# A minibinder against a DUF4489 domain

One threonine stands out in the site we are looking at, the only polar side chain in a patch made largely of valine, alanine and leucine. The patch spans strands and loops of our target, a DUF4489 domain-containing protein from Bacillota.

Here is the target sequence: MNSMSKCHDDHDGCRKEKDLCPTIIRCSTPGGVTLPPATVLGTAFPLTALTLNTSRLNNACVKLEFTSNLVAAVAFTGTVNFQVFKQCRGQATPVPVGPAFTFSLVALLTSQAFTFFVCDCGDTCCDECCTYSVIATVTSAVTVGTLSINNATLGAIATCGSSSCC

And here is the starting minibinder, 89 residues long: NLPAEMHRNILEILILMAKKQGLEKGYQEELDRLNREYEEAARRGDKKGMERVIEKYRRLIRRILKVLEKQGLEEYREFFDFAKKVLAQ

Co-folded model of the target and the binder:
């Protein structure tokens, strides 16, 4: 159903959208990479991304959730950092959101879920369209064996924040 | 140093394989000792000492490979081939 009741009150269509606080959910298209043997320090692998428009949210607060399957089909040793980045329209360079999350493994024949979340809540009110991405970067000197990062998916839940935490 | 780290990483995996097969015979202790020897040589800037330890890593790799290949571990064949390729350099 729709048109005549898209804004379900005296609210003039989209003119006062900031008085309503919708919840926005976005999921990225799942990505994947396989790190080849002998991958060296600093090698970066973009995994997945989503785009989110928060212009209708007052003091937007975004929870970003990342999940993937990490597979060492034979063997793997190495250390990989996962970092969420944000780049909004007009920004030349993506900026990190939250900390890097470290995966370190010396193992045979293993498969495991690797999941973390970060929150992007701040004075980002009235931000336009932003792209959130996840990049895996090798942080050991070299890797041995093969690591597959499968089904890398980023989800975002965004709503209005508060200028006060209580 | 990239060559030293490559050999150490190969050894870590081979030692895990040996442990899984019940064939670990002091390899972890020897690796730990070689690691300390390498760090000592690096601290002194002793390039010849560092090269000697790399050769000791390579000998240990060859020893463990010989033991493991007798077990017919076909699922690890690609890794064994990779390790041999590194030793051939």
């Amino acid at each position: 159903m729709n048109s005549m009741s898209k804004c379900h009150d005296d609210h003039d269509g989209c003119r006062k959208e900031k008085d309503l606080c919708p919840t926005i959910i976005r999921c990225s298209t799942p990505g994947g990479v396989t790190l080849p043997p002998a991958t060296v320090l600093g090698t970066a692998f973009p995994l997945t991304a989503l785009t989110l428009n928060t212009s209708r949210l007052n003091n937007a607060c975004v929870k970003l959730e990342f999940t993937s399957n990490l597979v060492a089909a034979v063997a793997f040793t190495g250390t990989v950092n996962f970092q969420v980045f944000k780049q909004c329209r007009g920004q030349a360079t993506p900026v990190p959101v939250g900390p890097a999350f470290t995966f370190s493994l010396v193992a045979l024949l293993t498969s495991q879920a690797f999941t973390f979340f970060v929150c992007d809540c701040g004075d980002t009110c009235c931000d336009e369209c932003c792209t959130y991405s996840v990049i895996a970067t090798v942080t050991s000197a070299v890797t041995v064996g093969t690591l597959s990062i499968n089904n890398a998916t980023l989800g975002a839940i965004a709503t209005c924040g508060s200028s006060s935490c209580c | 140093n990239l060559p030293a780290e490559m050999h150490r990483n190969i050894l870590e995996i081979l030692i895990l394989m040996a442990k899984k097969q019940g064939l670990e015979k002091g390899y972890q202790e020897e690796l730990d000792r070689l690691n300390r020897e390498y760090e000592e040589a690096a601290r002194r800037g002793d390039k010849k000492g560092m090269e000697r330890v790399i050769e000791k890593y390579r000998r240990l790799i060859r020893r463990i490979l010989k033991v493991l290949e007798k077990q017919g571990l076909e699922e690890y064949r690609e890794f064994f081939d990779f390790a041999k390729k590194v030793l051939a350099q």

Every structure and binding effect I describe is a computed prediction, and none is measured.

The binder meets the target with two helices. Helix 1 runs from target V142, past that threonine, T77, to target L108. Helix 4 lies against target P37, V74 and V144. A script chooses the changes, and we compare each design with the best one so far, which I call the parent sequence.

## Along helix 1

We begin with L2→I + M6→K + M17→F. In this variant, predicted recognition of the target is far poorer than in the parent sequence. Originally, binder L2 and M6 share target V142, M6 also reaches target A38, and binder M17 rests on target L108. The variant cannot be placed reliably. A charged lysine may suit this oily surface badly, but we cannot separate its effect from the other two changes.

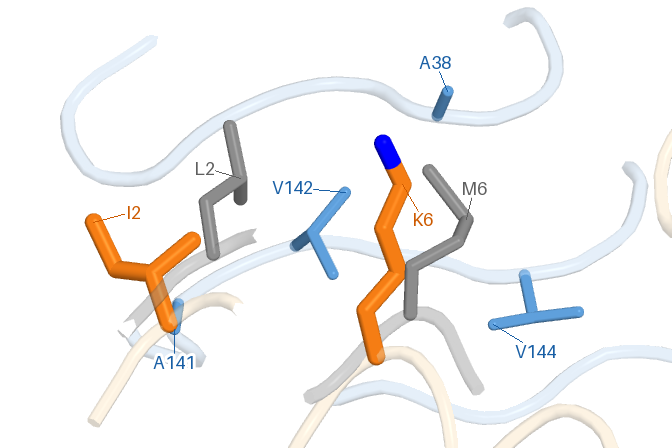
Binder M6→K and L2→I near target A38, A141, V142 and V144, with old side chains in gray, new ones in orange and target residues in blue. Each close-up shows one of several predicted models, with close polar atoms joined by dashes; the text goes by what most predictions agree on, which may be fewer bonds.

Next is I13→L, and predicted affinity improves over the parent sequence. The isoleucine, midway along helix 1, touches target A75, T77 and L108. Leucine keeps A75 and T77, lets go of L108, and picks up target F76 and V144. These side chains are the same size and differ in where they branch, so the benefit probably comes from shape. We carry L13 forward.

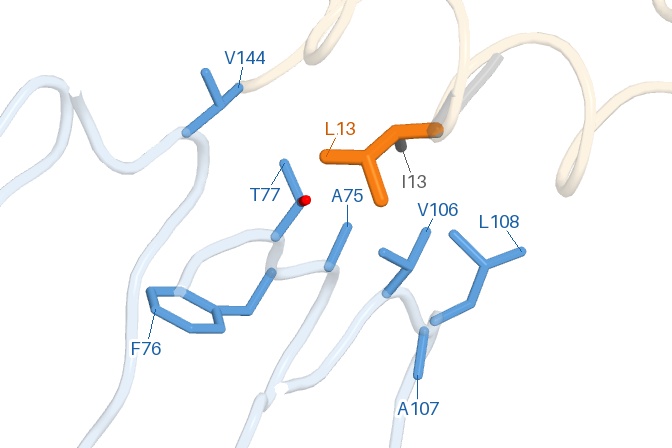
Binder I13→L among target A75, F76, T77, L108 and V144.

Our calculations indicate that E5→W + M6→R + Y76→W strongly disfavors complex formation. In the parent sequence, binder E5 lies on target A141 and V142, M6 on target A38 and V142, and Y76, over on helix 4, on target V74. No dependable arrangement emerges afterward. Either bulky tryptophan could be responsible, as could the positive charge at position 6.

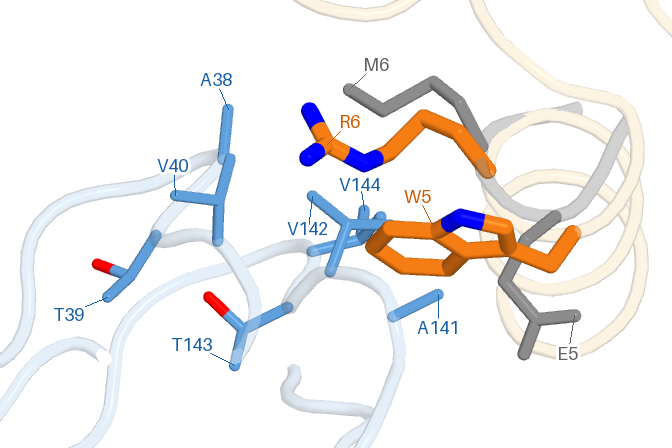
Binder M6→R and E5→W, superimposed on the parent's pose, near target A38, V40, A141 and V142.

With L13→T, modelled binding appears greatly diminished. The leucine fits against target A75, F76, T77 and V144, whereas the threonine variant has no trustworthy placement. Threonine is shorter, polar and less comfortable in a helix, so it plausibly leaves this largely nonpolar spot poorly filled.

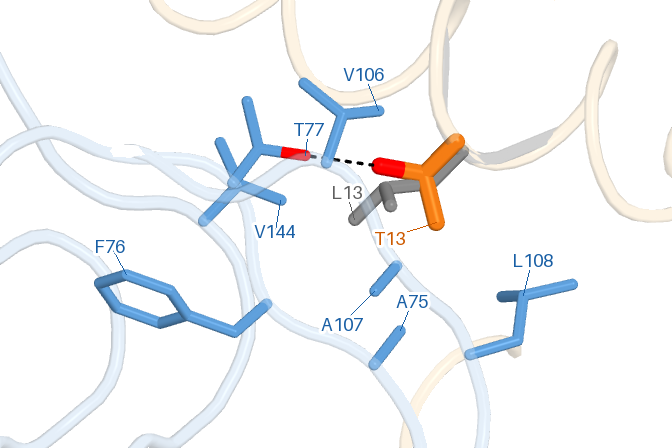
Binder L13→T facing target A75, F76, T77 and V144.

## Helix 4 and the patch around target L108

Computationally, the binder carrying F82→W binds more favorably than the parent sequence. The phenylalanine, on helix 4, touches target P37, A38 and V144 at this stage, and tryptophan retains P37 and V144. Other contacts shift too: binder L2 gains target V40, and binder Y76 moves from target V74 to L108 and L109. A broad indole ring is a good partner for proline, though the gain may equally come from those shifts. W82 joins the parent sequence.

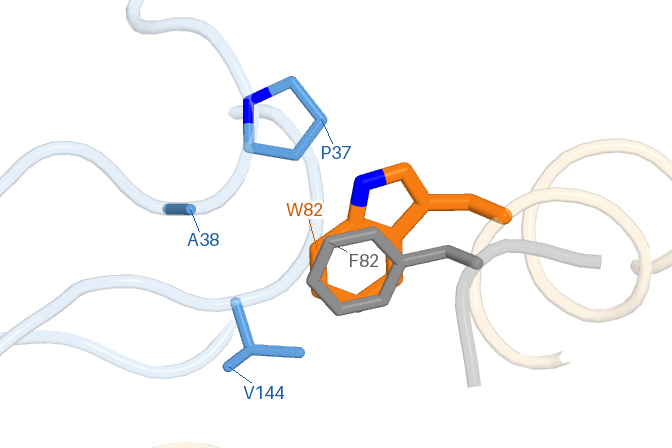
Binder F82→W beside target P37, A38 and V144.

In the E12→I + K20→W + W82→I variant, recognition is predicted to be much poorer. Beforehand, binder E12 grazes target T77 and V106, K20 leans on target L108, and W82 covers target P37 and V144. The new complex is too uncertain to read. Losing the ring at 82 is one candidate explanation, but the two helix 1 changes may matter as much.

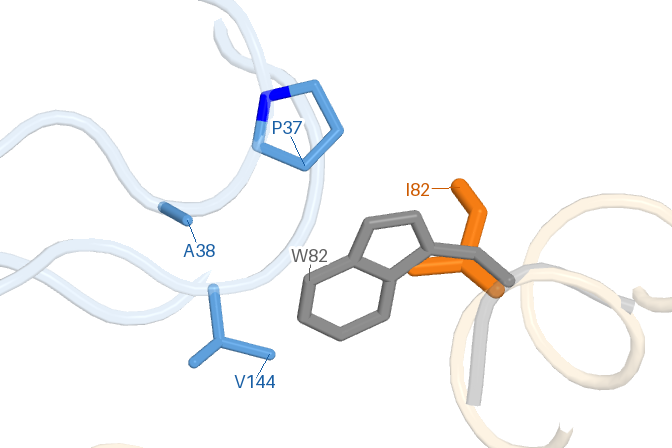
Binder W82→I, overlaid on the parent's pose, with target P37, A38 and V144.

For L16→M, computed affinity stays about level with the parent sequence. This helix 1 leucine sits on target A107 and L108. The longer, more flexible methionine also reaches target V106, while binder L2 loses target V40. The two effects may offset each other, and the parent sequence stands.

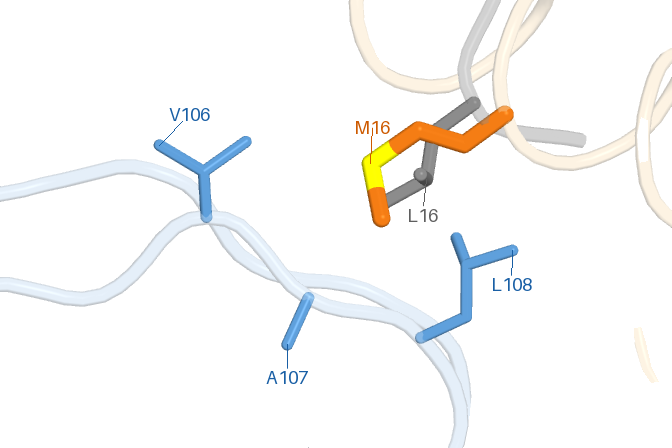
Binder L16→M against target V106, A107 and L108.

Back on helix 4, the calculations indicate that Y76→L strongly disfavors the complex. Tyrosine spans target L108 and L109, but leucine holds only L109. Binder F79 gains target A75, evidently without making up the difference. I infer that the reach and flat face of the ring matter here, beyond simple hydrophobicity.

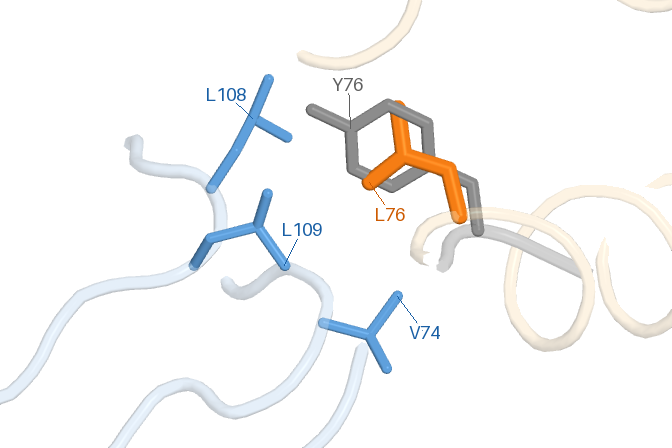
Binder Y76→L near target V74, L108 and L109.

## The middle and tip of helix 1

In the presence of L13→K, predicted binding appears sharply diminished. We start from leucine's contacts with target A75, F76, T77 and V144, and end with no credible docking arrangement. Lysine would bring a charge into a patch with no acidic partner, and stripping water from that charge is likely to be costly.

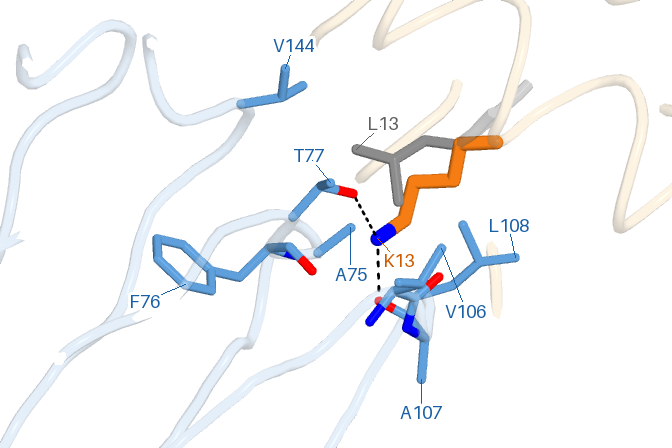
Binder L13→K opposite target A75, F76, T77 and V144.

The binder carrying L2→I is computed to bind comparably to the parent sequence. At the tip of helix 1, leucine touches target V40 and V142, and isoleucine keeps only V142. So the V40 contact seems dispensable. This also suggests that L2→I is not the main problem in our first design, although the parent there is different. We keep L2.

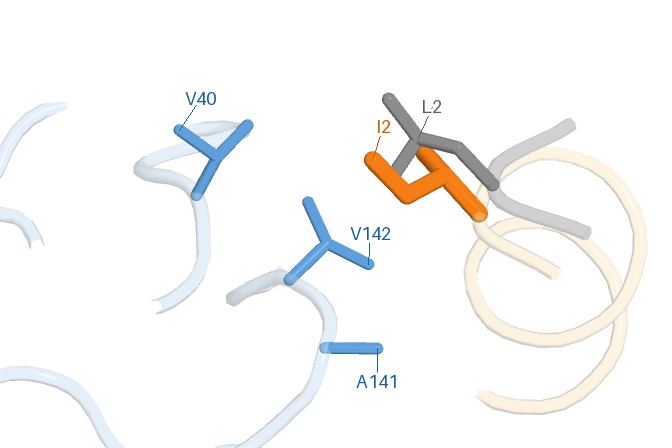
Binder L2→I next to target V40, A141 and V142.

In the E12→T variant, predicted recognition improves over the parent sequence. Glutamate only brushes target T77 and V106, threonine only brushes V106, and binder L2 slips off target V40. These contacts do not explain the gain. Perhaps it helps to remove a negative charge from the rim of a nonpolar interface. T12 is carried forward.

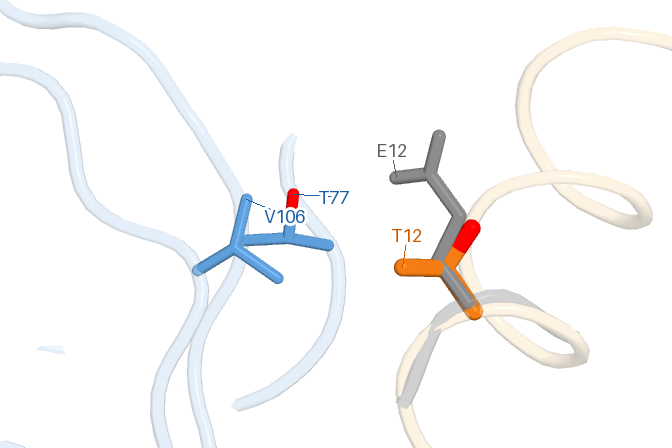
Binder E12→T alongside target T77 and V106.

Now L16→M comes up on this updated parent sequence, and expected affinity is essentially retained. Methionine again adds target V106 to leucine's contacts with A107 and L108. This time, binder N9 loses its hydrogen bond to the backbone of target V142. Wider coverage in one place brings no net benefit, and the change is not adopted.

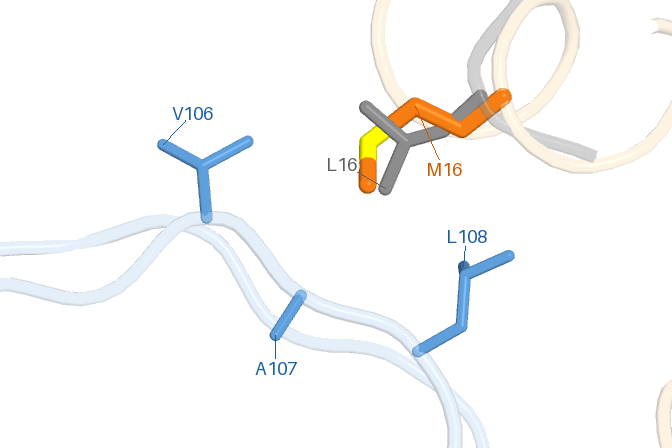
Binder L16→M beside target V106, A107 and L108.

## Across the two helices

Our calculations indicate that Y76→A disfavors complex formation. The ring's contacts with target L108 and L109 disappear, and alanine scarcely reaches target V74, although binder F79 gains target G145. This again argues for tyrosine. Notice that alanine costs less than leucine does, each against its own parent, so the penalty does not simply track the volume removed.

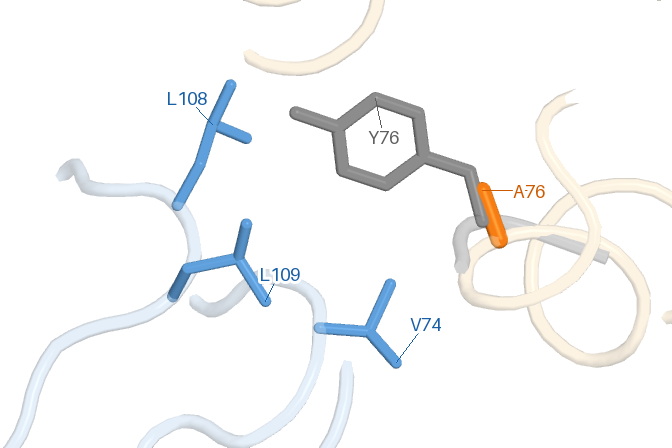
Binder Y76→A with target V74, L108 and L109.

With N9→L + E75→I + F79→Y, modelled binding appears much weaker. At binder position 9, leucine keeps target T77 and V144 but replaces the backbone hydrogen bond to target V142 with a packing contact. On helix 4, E75 skims target V74 and L109, whereas isoleucine settles on L109. Either ring at binder position 79 meets target V144, and binder E5 loses target V142. Crowding at 9 or a poorly accommodated hydroxyl at 79 could contribute, but this design isolates neither.

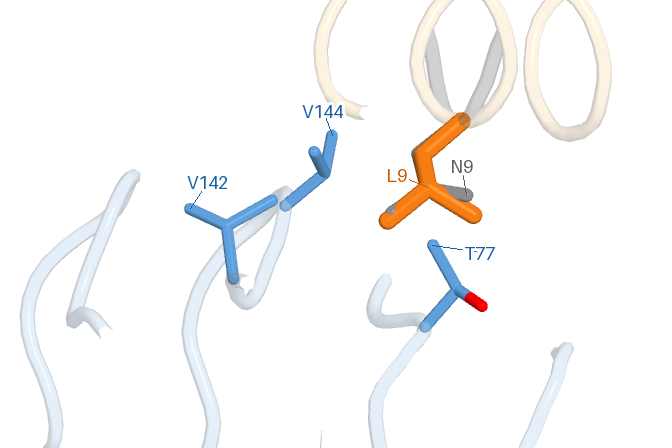
Binder N9→L among target T77, V142 and V144.

Computationally, the binder carrying L13→Y binds far less favorably than the parent sequence. Leucine's seat on target A75, F76, T77 and V144 gives way to a complex we cannot model with confidence. Tyrosine is probably too large. Taken with isoleucine, threonine and lysine, it suggests a position that selects for size and shape as well as nonpolar character.

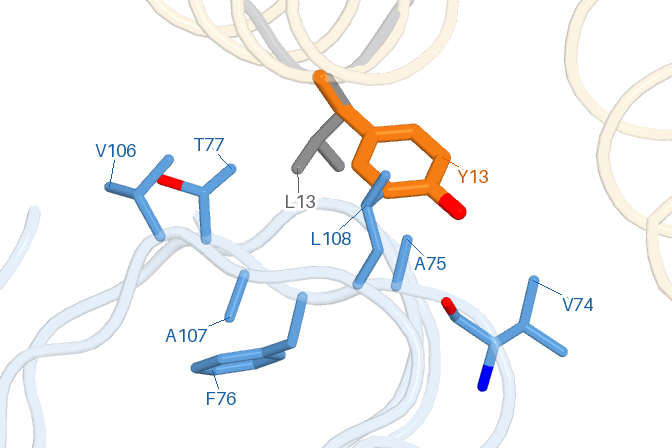
Binder L13→Y, placed on the parent's pose, near target A75, F76, T77 and L108.

## From target V142 to target V106

In the L2→V variant, predicted recognition roughly equals that of the parent sequence. Both side chains touch target V142. Since leucine, isoleucine and valine perform alike, the helix tip seems tolerant of different aliphatic shapes. L2 stays.

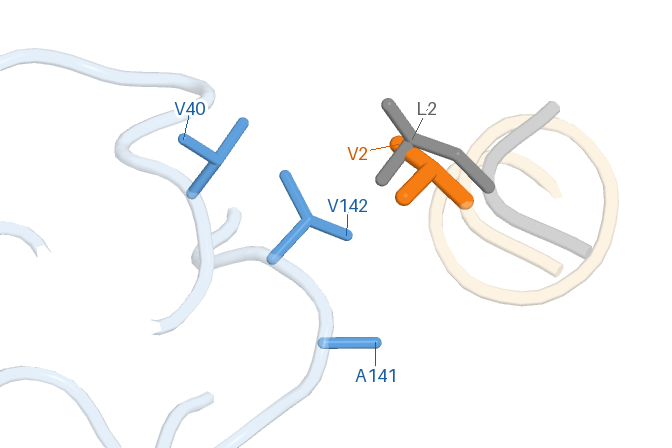
Binder L2→V near target V40, A141 and V142.

For T12→D, computed affinity falls relative to the parent sequence. Both residues make only glancing contact with target V106, so packing offers no explanation. But threonine now outperforms both glutamate and aspartate, which fits the idea that negative charge is unwelcome at this rim.

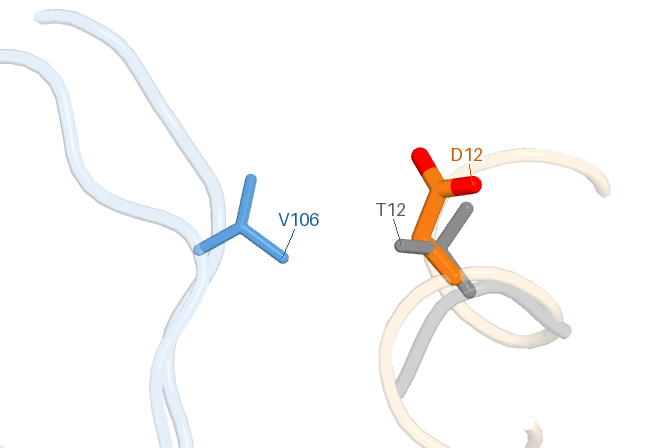
Binder T12→D next to target V106.

Our calculations indicate that M6→L + N9→G + L16→M favors complex formation, and we keep all three changes. Binder position 6 stays on target V142. Glycine at 9 gives up the hydrogen bond to that residue and only grazes target T77 and V144, where asparagine packs. Methionine at 16 adds target V106 to A107 and L108.

Elsewhere, binder L2 gains target V40 and binder F79 gains target G145, while binder E5 and I10 lose target V142 and V144, respectively. Removing a side chain at 9 may let the helix settle differently. Still, L16→M alone is neutral both times and the other changes are never tested singly, so the credit belongs to the combination.

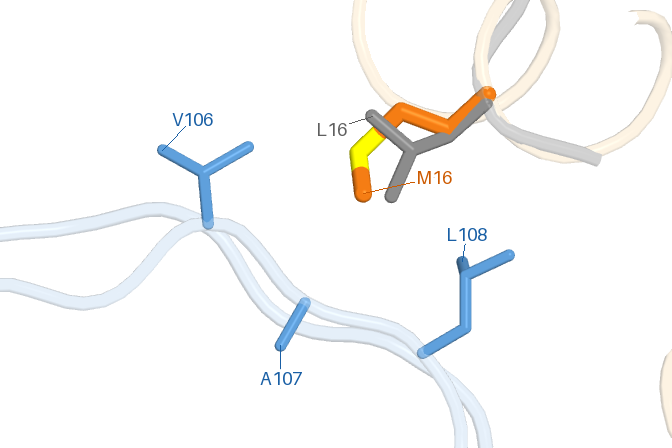
Binder L16→M, one of the three changes, at target V106, A107 and L108.

## The whole interface

That design is the best overall. It is predicted to bind far better than the starting binder, and its interface is modelled with confidence. It carries M6→L + N9→G + E12→T + I13→L + L16→M + F82→W.

Here is its sequence: NLPAELHRGILTLLIMMAKKQGLEKGYQEELDRLNREYEEAARRGDKKGMERVIEKYRRLIRRILKVLEKQGLEEYREFFDWAKKVLAQ

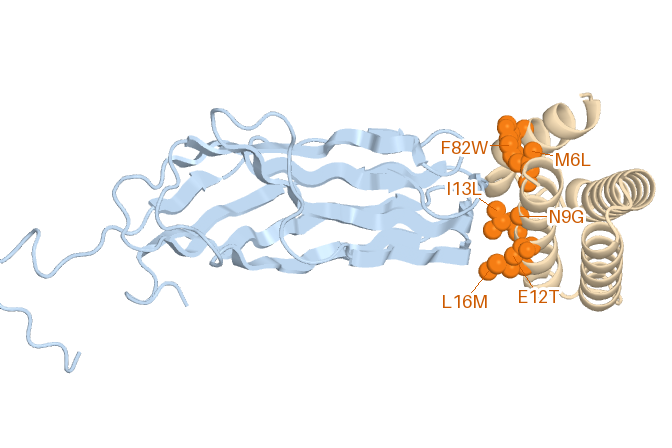
The final complex, with the target in pale blue, the binder in pale orange and side chains that differ from the start as orange spheres.

So what does this target want? The predictions favor aliphatic side chains on helix 1 and aromatic rings on helix 4. At the center, they prefer leucine at binder position 13, against target A75, F76, T77 and V144. They favor tyrosine at 76 across target L108 and L109, and tryptophan at 82 on target P37 and V144, with binder F79 also covering V144.

Toward the ends of helix 1, binder L2 and L6 cover target V142, and binder M16 and M17 cover target L108. Positions 2 and 16 accept the similar nonpolar residues tried there. At the rim, neutral threonine is preferred at 12, while glycine at 9 has support only alongside L6 and M16.

The predictions argue against polar, charged or oversized residues at 13, against removing the ring at 76, and against acids at 12. More tentatively, they discourage positive charge at 6, which we see only in combination with other changes.